# Minibinder design against a streptococcal helix-turn-helix domain protein

The target was a helix-turn-helix domain protein from Streptococcus.

Target sequence: MIERMELGEFYKELRLARKLKQSDVACAGLTASQLSKFELGQSMLSADKLILAIQGINMNFDEFGHKLNNYQESLHMQIGRKVVDRFAHQDIAGLEQLLEEVKQEQMAQTYRRLNAIVIKNAIHSLNKSYLLTEEDSEFLTRYLYAIESWT

Starting binder sequence: SNLFFNYSPKLVDLPYFFFLINAIAQVLAELLDEKGVDSSEAVEKFNSKYDEIMEIFRKNGGDFSDEELDEMEDELVKPFKDLLKIFKKARKQ

Co-folded model of the target and the binder:
């Protein structure tokens, strides 16, 4: 099962953990109705309104960004059971279908790219002629350089 | 937390981790080859262990104890770290 990342749902969890109502967050630049639609995934907030929403739960942008990153890392790891199941059954067609589903996931592009590469590598492990694209290799190179503290 | 993704070593997604570090290892090998840096021994050790582990997962479907999974991870991560050390040294030159 692939879980969709939804920024509004993540924000709602943070607000509820701090025991705040939508009306406690609403202000001149951000109505309770706008916040409600955002939390339900029915609309997005502009950057200025998102900043107000974050400030409204007594959080700064650095703290929000850190928590969001941890949340997205947890979500992308959940695809592993699906990949292993299809790999164990030598189901290349099922892996290719899963690969198409990952392209539609509502999570950060970085995690979508990593999930896609994991699936492609599972296919490669069953069929050595299936290769990563040059774009995949370039992404992994940049990802590798961004994580300098390996070990 | 997990060095590679802030991931607990005992999470059920260990095969996901193995697929990912294999992809990274091949990129590392390509980058080192482009620099003229010999990594063949580390790459061969990694590839051999990776293929062994994937064969076991393909035949078993991932029904292992936490201890068995930890051992597989240790066996694969050691040659990966050797490859990564070669890369880090070559990058600083």
């Amino acid at each position: 099962m692939i879980e969709r990342m939804e920024l509004g749902e993540f924000y709602k969890e943070l607000r509820l953990a701090r025991k705040l109502k939508q009306s406690d967050v609403a202000c001149a630049g951000l109505t309770a109705s706008q916040l409600s639609k955002f939390e339900l995934g029915q609309s997005m907030l502009s950057a200025d309104k998102l900043i107000l929403a974050i400030q409204g739960i007594n959080m700064n942008f650095d703290e929000f960004g850190h928590k969001l990153n941890n949340y997205q890392e947890s979500l992308h790891m959940q695809i592993g059971r699906k990949v292993v199941d299809r790999f164990a059954h030598q189901d290349i067609a099922g892996l290719e279908q899963l690969l198409e589903e990952v392209k539609q996931e509502q999570m950060a592009q970085t995690y979508r790219r990593l999930n896609a590469i994991v699936i492609k590598n599972a296919i490669h492990s069953l069929n050595k002629s299936y290769l990563l694209t040059e774009e995949d290799s370039e992404f992994l190179t940049r990802y590798l350089y961004a994580i300098e503290s390996w070990t | 937390s997990n060095l590679f993704f802030n991931y607990s070593p005992k999470l059920v997604d260990l095969p996901y981790f193995f697929f990912l570090i294999n992809a990274i290892a091949q990129v590392l090998a390509e980058l080192l080859d482009e620099k003229g840096v010999d990594s063949s021994e580390a790459v061969e050790k990694f590839n051999s262990k990776y293929d062994e582990i994937m064969e076991i997962f393909r035949k078993n479907g991932g029904d292992f104890s936490d201890e068995e999974l930890d051992e597989m991870e240790d066996e694969l991560v050691k040659p990966f770290k050797d490859l990564l050390k070669i890369f880090k040294k070559a990058r600083k030159q």

All structures and binding effects described here were predicted by computation, and none was measured.

Step 1. With F5K, predicted recognition of the target continued essentially unaltered. F5, in the binder's N-terminal loop, had rested against target Y143, whereas the lysine found no steady partner. That aromatic contact was apparently dispensable, and the starting sequence remained the best design so far.

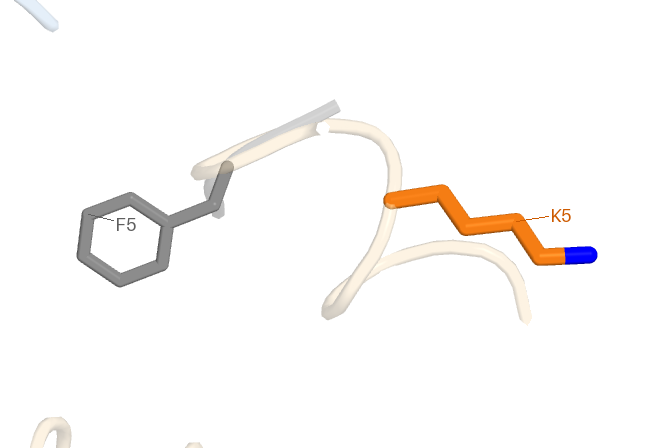
F5K, with the old binder laid onto the new pose and no target residue near enough to draw; close-ups show old side chains in gray, new ones in orange and target residues in blue. Here and below, any dashes link polar atoms that lie close in one sampled model; the text follows the consensus of the predictions, so the two can differ.

Step 2. Once F4P, Y7F, K81M and F87D were introduced together, the predicted interaction weakened greatly, and the set was dropped. In the binder's loop, position 4 lost target W150, and on its third helix position 87 lost target Y145. Positions 7 and 81 had no steady contact before or after. The pose shifted, and binder Y50, L84 and R91 lost interactions with target N121, W150 and Y145, respectively. Stripping contacts from the target's aromatic rings may have loosened the fit, but no single substitution could be blamed.

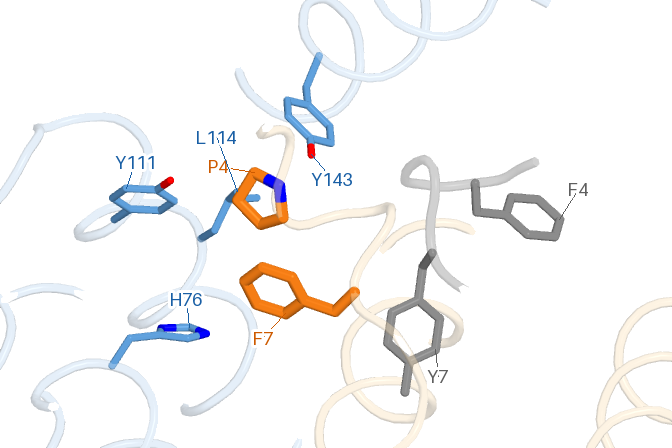
F4P and Y7F near target H76, Y111, L114 and Y143, with the old binder laid onto the new pose.

Step 3. Carrying M54I, the modelled complex appeared about as stable as the best design so far. On the binder's second helix, isoleucine lay against target F87 just as methionine had, suggesting that either hydrophobic shape could cover this ring. Methionine was kept.

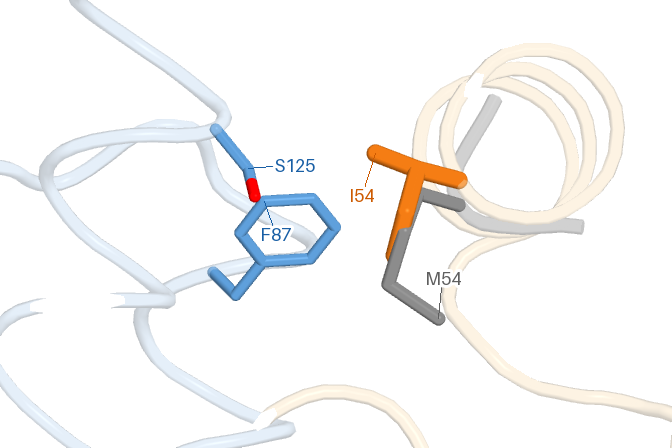
M54I with target F87 and S125.

Step 4. The next model contained E30L, which appeared to leave binding unaffected and was not retained. Glutamate and leucine alike only grazed target S137 from the binder's first helix, so the added hydrophobicity probably had little surface to bury. Elsewhere, binder F4 lost target W150 and binder Y50 lost its hydrogen bond to target N121, at no evident net cost.

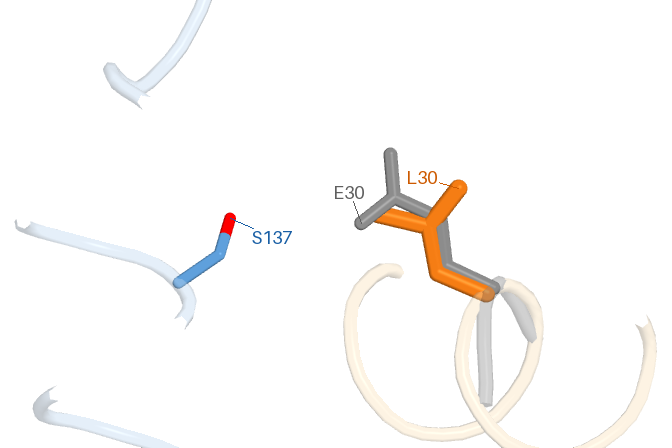
E30L beside target S137, with the old binder laid onto the new pose.

Step 5. For Y16W, the direction of predicted binding was upward. On the binder's first helix, the tyrosine had sat among target H76, I79, G80, N115 and V118, hydrogen-bonding to N115. Tryptophan preserved that bond and the contacts with H76, G80 and V118, while exchanging I79 for L114. The broader indole probably filled this site better, helped by the room a glycine leaves on a helix face, while still offering a polar group. This became the best design so far.

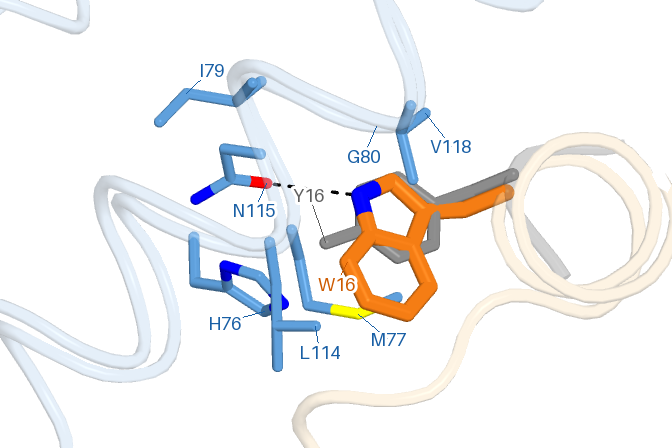
Y16W among target H76, M77, I79, G80, L114, N115 and V118.

Step 6. The combination of F5K, Y7F, Y50F and F87N was likely an improvement in the predictions, and all four were carried forward. Binder position 5 had no steady contact either way, while position 7 moved from target Y111 to Y143 and W150. Removing the hydroxyl at binder position 50, on the second helix, cost the hydrogen bonds to target N121 and S125. Binder N87 hydrogen-bonded to target Y145, where phenylalanine had simply leaned on it. Binder V12 and W16 also gained target Y111, and F17 gained W150, although F4 lost Y143 and W16 lost H76. Better packing around the target's aromatic residues may have been responsible, but the credit belonged to the set.

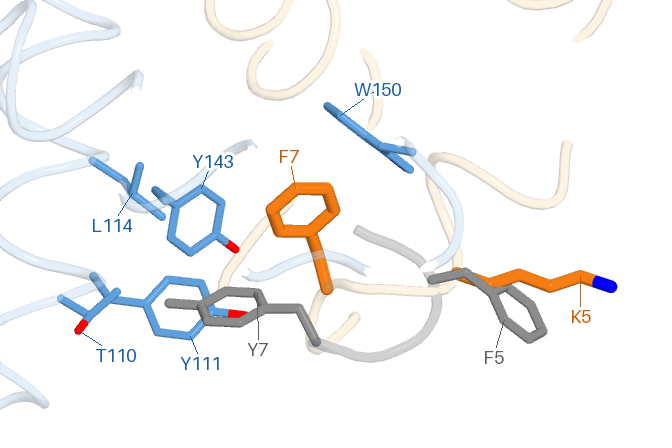
Y7F and F5K near target T110, Y111, L114, Y143 and W150.

Step 7. When M54I was made in this new background, predicted recognition stayed much the same. The binder's isoleucine again took over the contact with target F87, supporting the idea that hydrophobic character mattered more here than exact shape. It was not adopted.

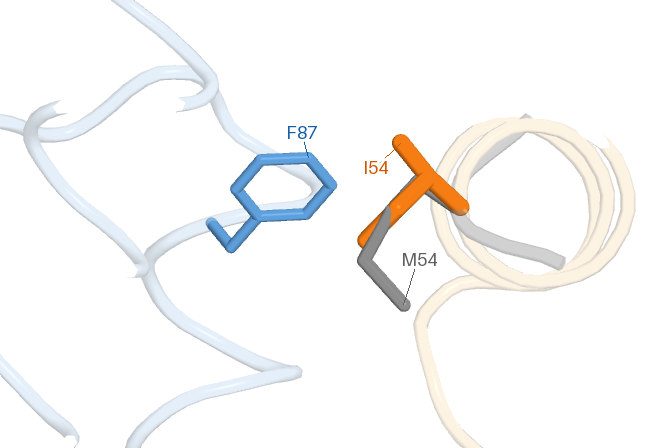
M54I against target F87.

Step 8. Once L31N was introduced, the modelled interaction persisted with little change. The leucine, on the binder's first helix, had only brushed target T141 and Y145, and the asparagine formed a hydrogen bond to T141. An amide must give up bonds to water to make such a contact, which may explain why nothing was gained. Leucine stayed.

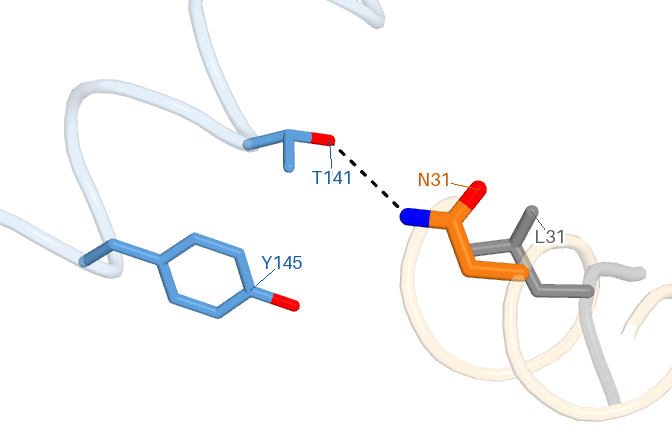
L31N with target T141 and Y145.

Step 9. Carrying P15M, the predicted complex appeared more stable than the best design so far, and it took that place. Proline, in the binder's first helix, had touched target G80 and V84, whereas the longer methionine reached V84 and F87. The pose also shifted: binder F7 left target Y143 and W150 for V84 and D85, binder P9 met target M77, and binder L3 lost W150. Methionine plausibly suited the hydrophobic patch and restored a backbone NH to the helix, though its direct effect could not be separated from the rearrangement.

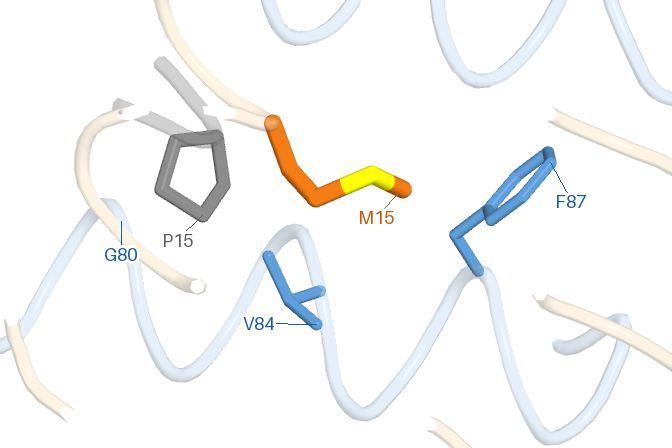
P15M with target G80, V84 and F87.

Step 10. Modelled together, D13S, A23T, F57Y and R91T appeared to impair binding severely and were discarded. Beforehand, binder D13 had skimmed target M77 and A23 had sat against N121. Binder F57, on the second helix, had covered target V84, F87 and A88, and R91, on the third, had lain along Y145. The variant could not be placed on the target with confidence, so there were no reliable new contacts to explain the result. Crowding at position 23 or a hydroxyl in the hydrophobic contact at 57 remained only possibilities.

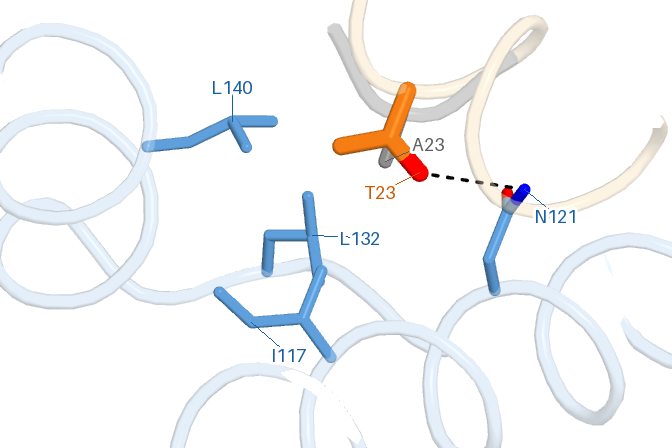
A23T near target I117, N121, L132 and L140.

Step 11. For F19I, predicted binding went down. From the binder's first helix, phenylalanine had spanned target V83, F87, V118, N121 and A122. Isoleucine kept V118, N121 and A122 and gained a backbone hydrogen bond to N121, but no longer reached V83 or F87. Binder L20 picked up target V118, while binder N22 lost its packing against N121. The shorter, branched side chain probably left part of the pocket empty, and phenylalanine was retained.

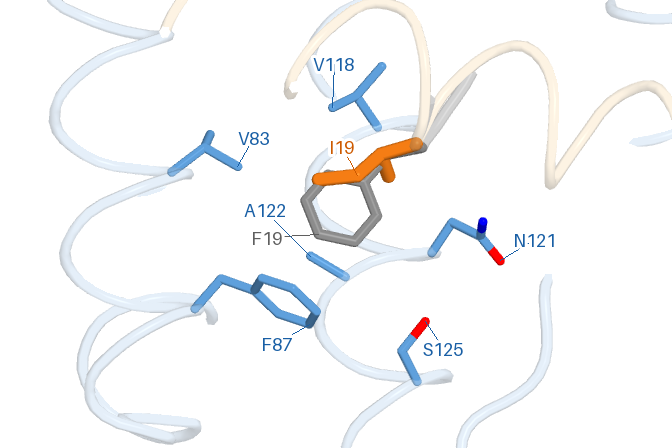
F19I among target V83, F87, V118, N121, A122 and S125.

Step 12. V27I was likely a wash for predicted binding. Both side chains met target S137 and L140 from the binder's first helix, so the extra carbon seemed to fit without finding a new partner. Valine was kept.

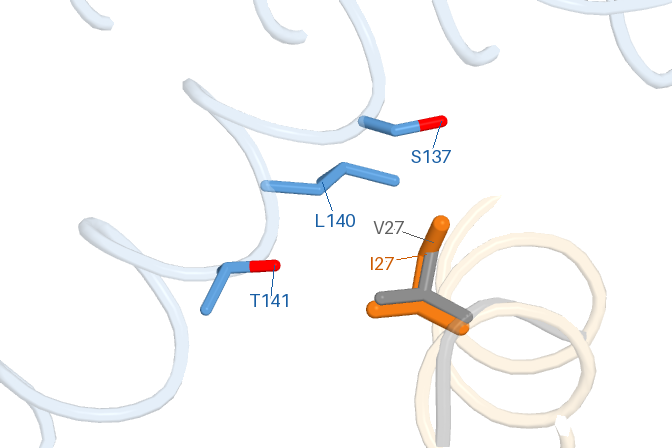
V27I with target S137, L140 and T141.

Step 13. With the reversion F50Y, predicted recognition of the target held about level. Binder F50 had only just reached target N121 and S125, and tyrosine restored hydrogen bonds to both. Binder L20 also gained target V118, and binder R91 formed a salt bridge with target E148. As in step 8, added polar contacts brought no clear benefit, perhaps because water served these groups equally well. Phenylalanine stayed.

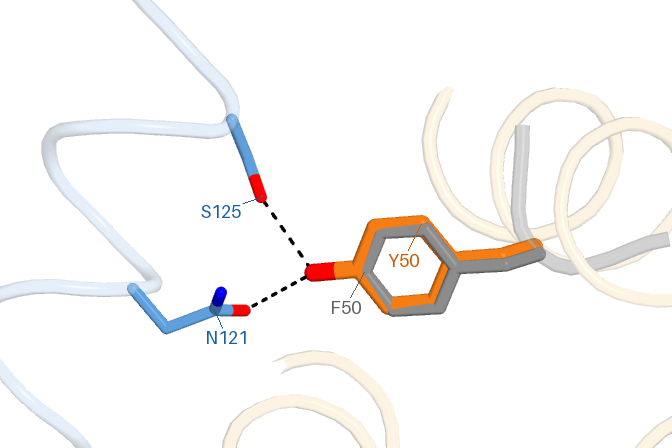
F50Y with target N121 and S125.

Step 14. Once P9I, F19Y, F50L and L84K were introduced, the predicted interaction weakened sharply, and none was kept. Binder I9 still touched target M77, Y19 preserved the phenylalanine's contacts, and L50 lost the faint ones with N121 and S125. On the binder's third helix, L84 had nestled against target L144 and W150, but lysine merely approached E148. Binder F80 also lost W150, while R91 gained a salt bridge to E148. A charge at this hydrophobic patch was a plausible cause, as was burying the Y19 hydroxyl, but neither was tested alone.

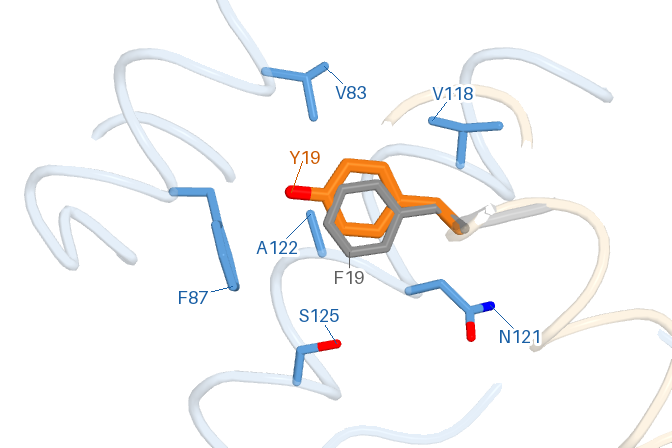
F19Y among target V83, F87, V118, N121, A122 and S125.

Step 15. Carrying F80M, the modelled complex appeared as stable as the best design so far. Methionine on the binder's third helix maintained the contact with target W150, suggesting that an aromatic ring was not required there. The substitution was not taken up.

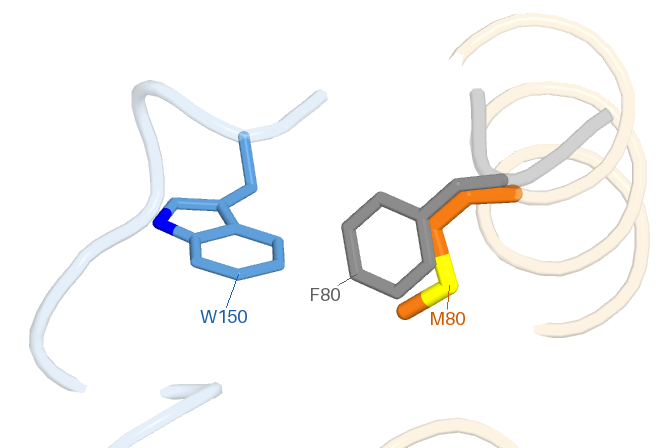
F80M against target W150.

The best design overall was the one from step 9, carrying F5K, Y7F, P15M, Y16W, Y50F and F87N. It was predicted to bind far better than the starting design, with a confidently modelled interface.

Final binder sequence: SNLFKNFSPKLVDLMWFFFLINAIAQVLAELLDEKGVDSSEAVEKFNSKFDEIMEIFRKNGGDFSDEELDEMEDELVKPFKDLLKINKKARKQ

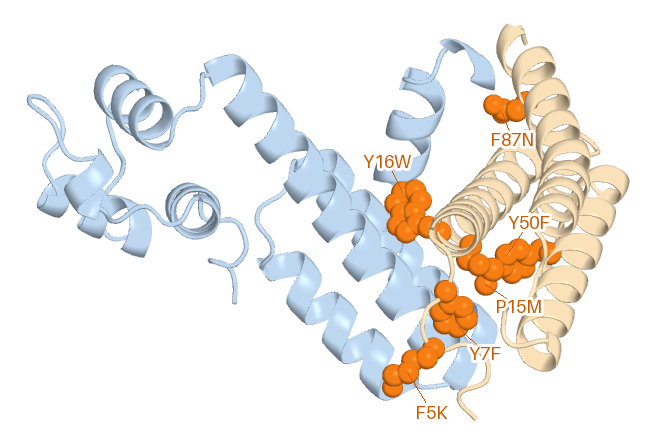
The final complex, with the target in pale blue, the binder in pale orange and side chains that differ from the start as orange spheres.

Taken together, the predictions favored a largely hydrophobic interface carried by the binder's first helix. The clearest preferences were tryptophan at 16, lying against target L114 and V118 and hydrogen-bonding to N115; methionine at 15, reaching target V84 and F87; and phenylalanine at 19, spanning the pocket from target V83 to A122. Binder M54 and F57 also covered target F87, while binder F17, I21, I24, L28, F80 and L84 lined the patch formed by target L140, L144 and W150. Similar hydrophobic side chains were interchangeable at binder positions 27, 54 and 80.

The predictions argued against shortening binder F19 and, less certainly because they changed only in groups, against a charge at binder position 84 or disturbing A23, F57 and R91 together. Extra hydrogen bonds from binder positions 31 and 50 and extra hydrophobicity at 30 earned nothing. What the models favored was filling the target's hydrophobic sites while keeping the hydrogen bonds from binder W16 and N22 to target N115 and N121.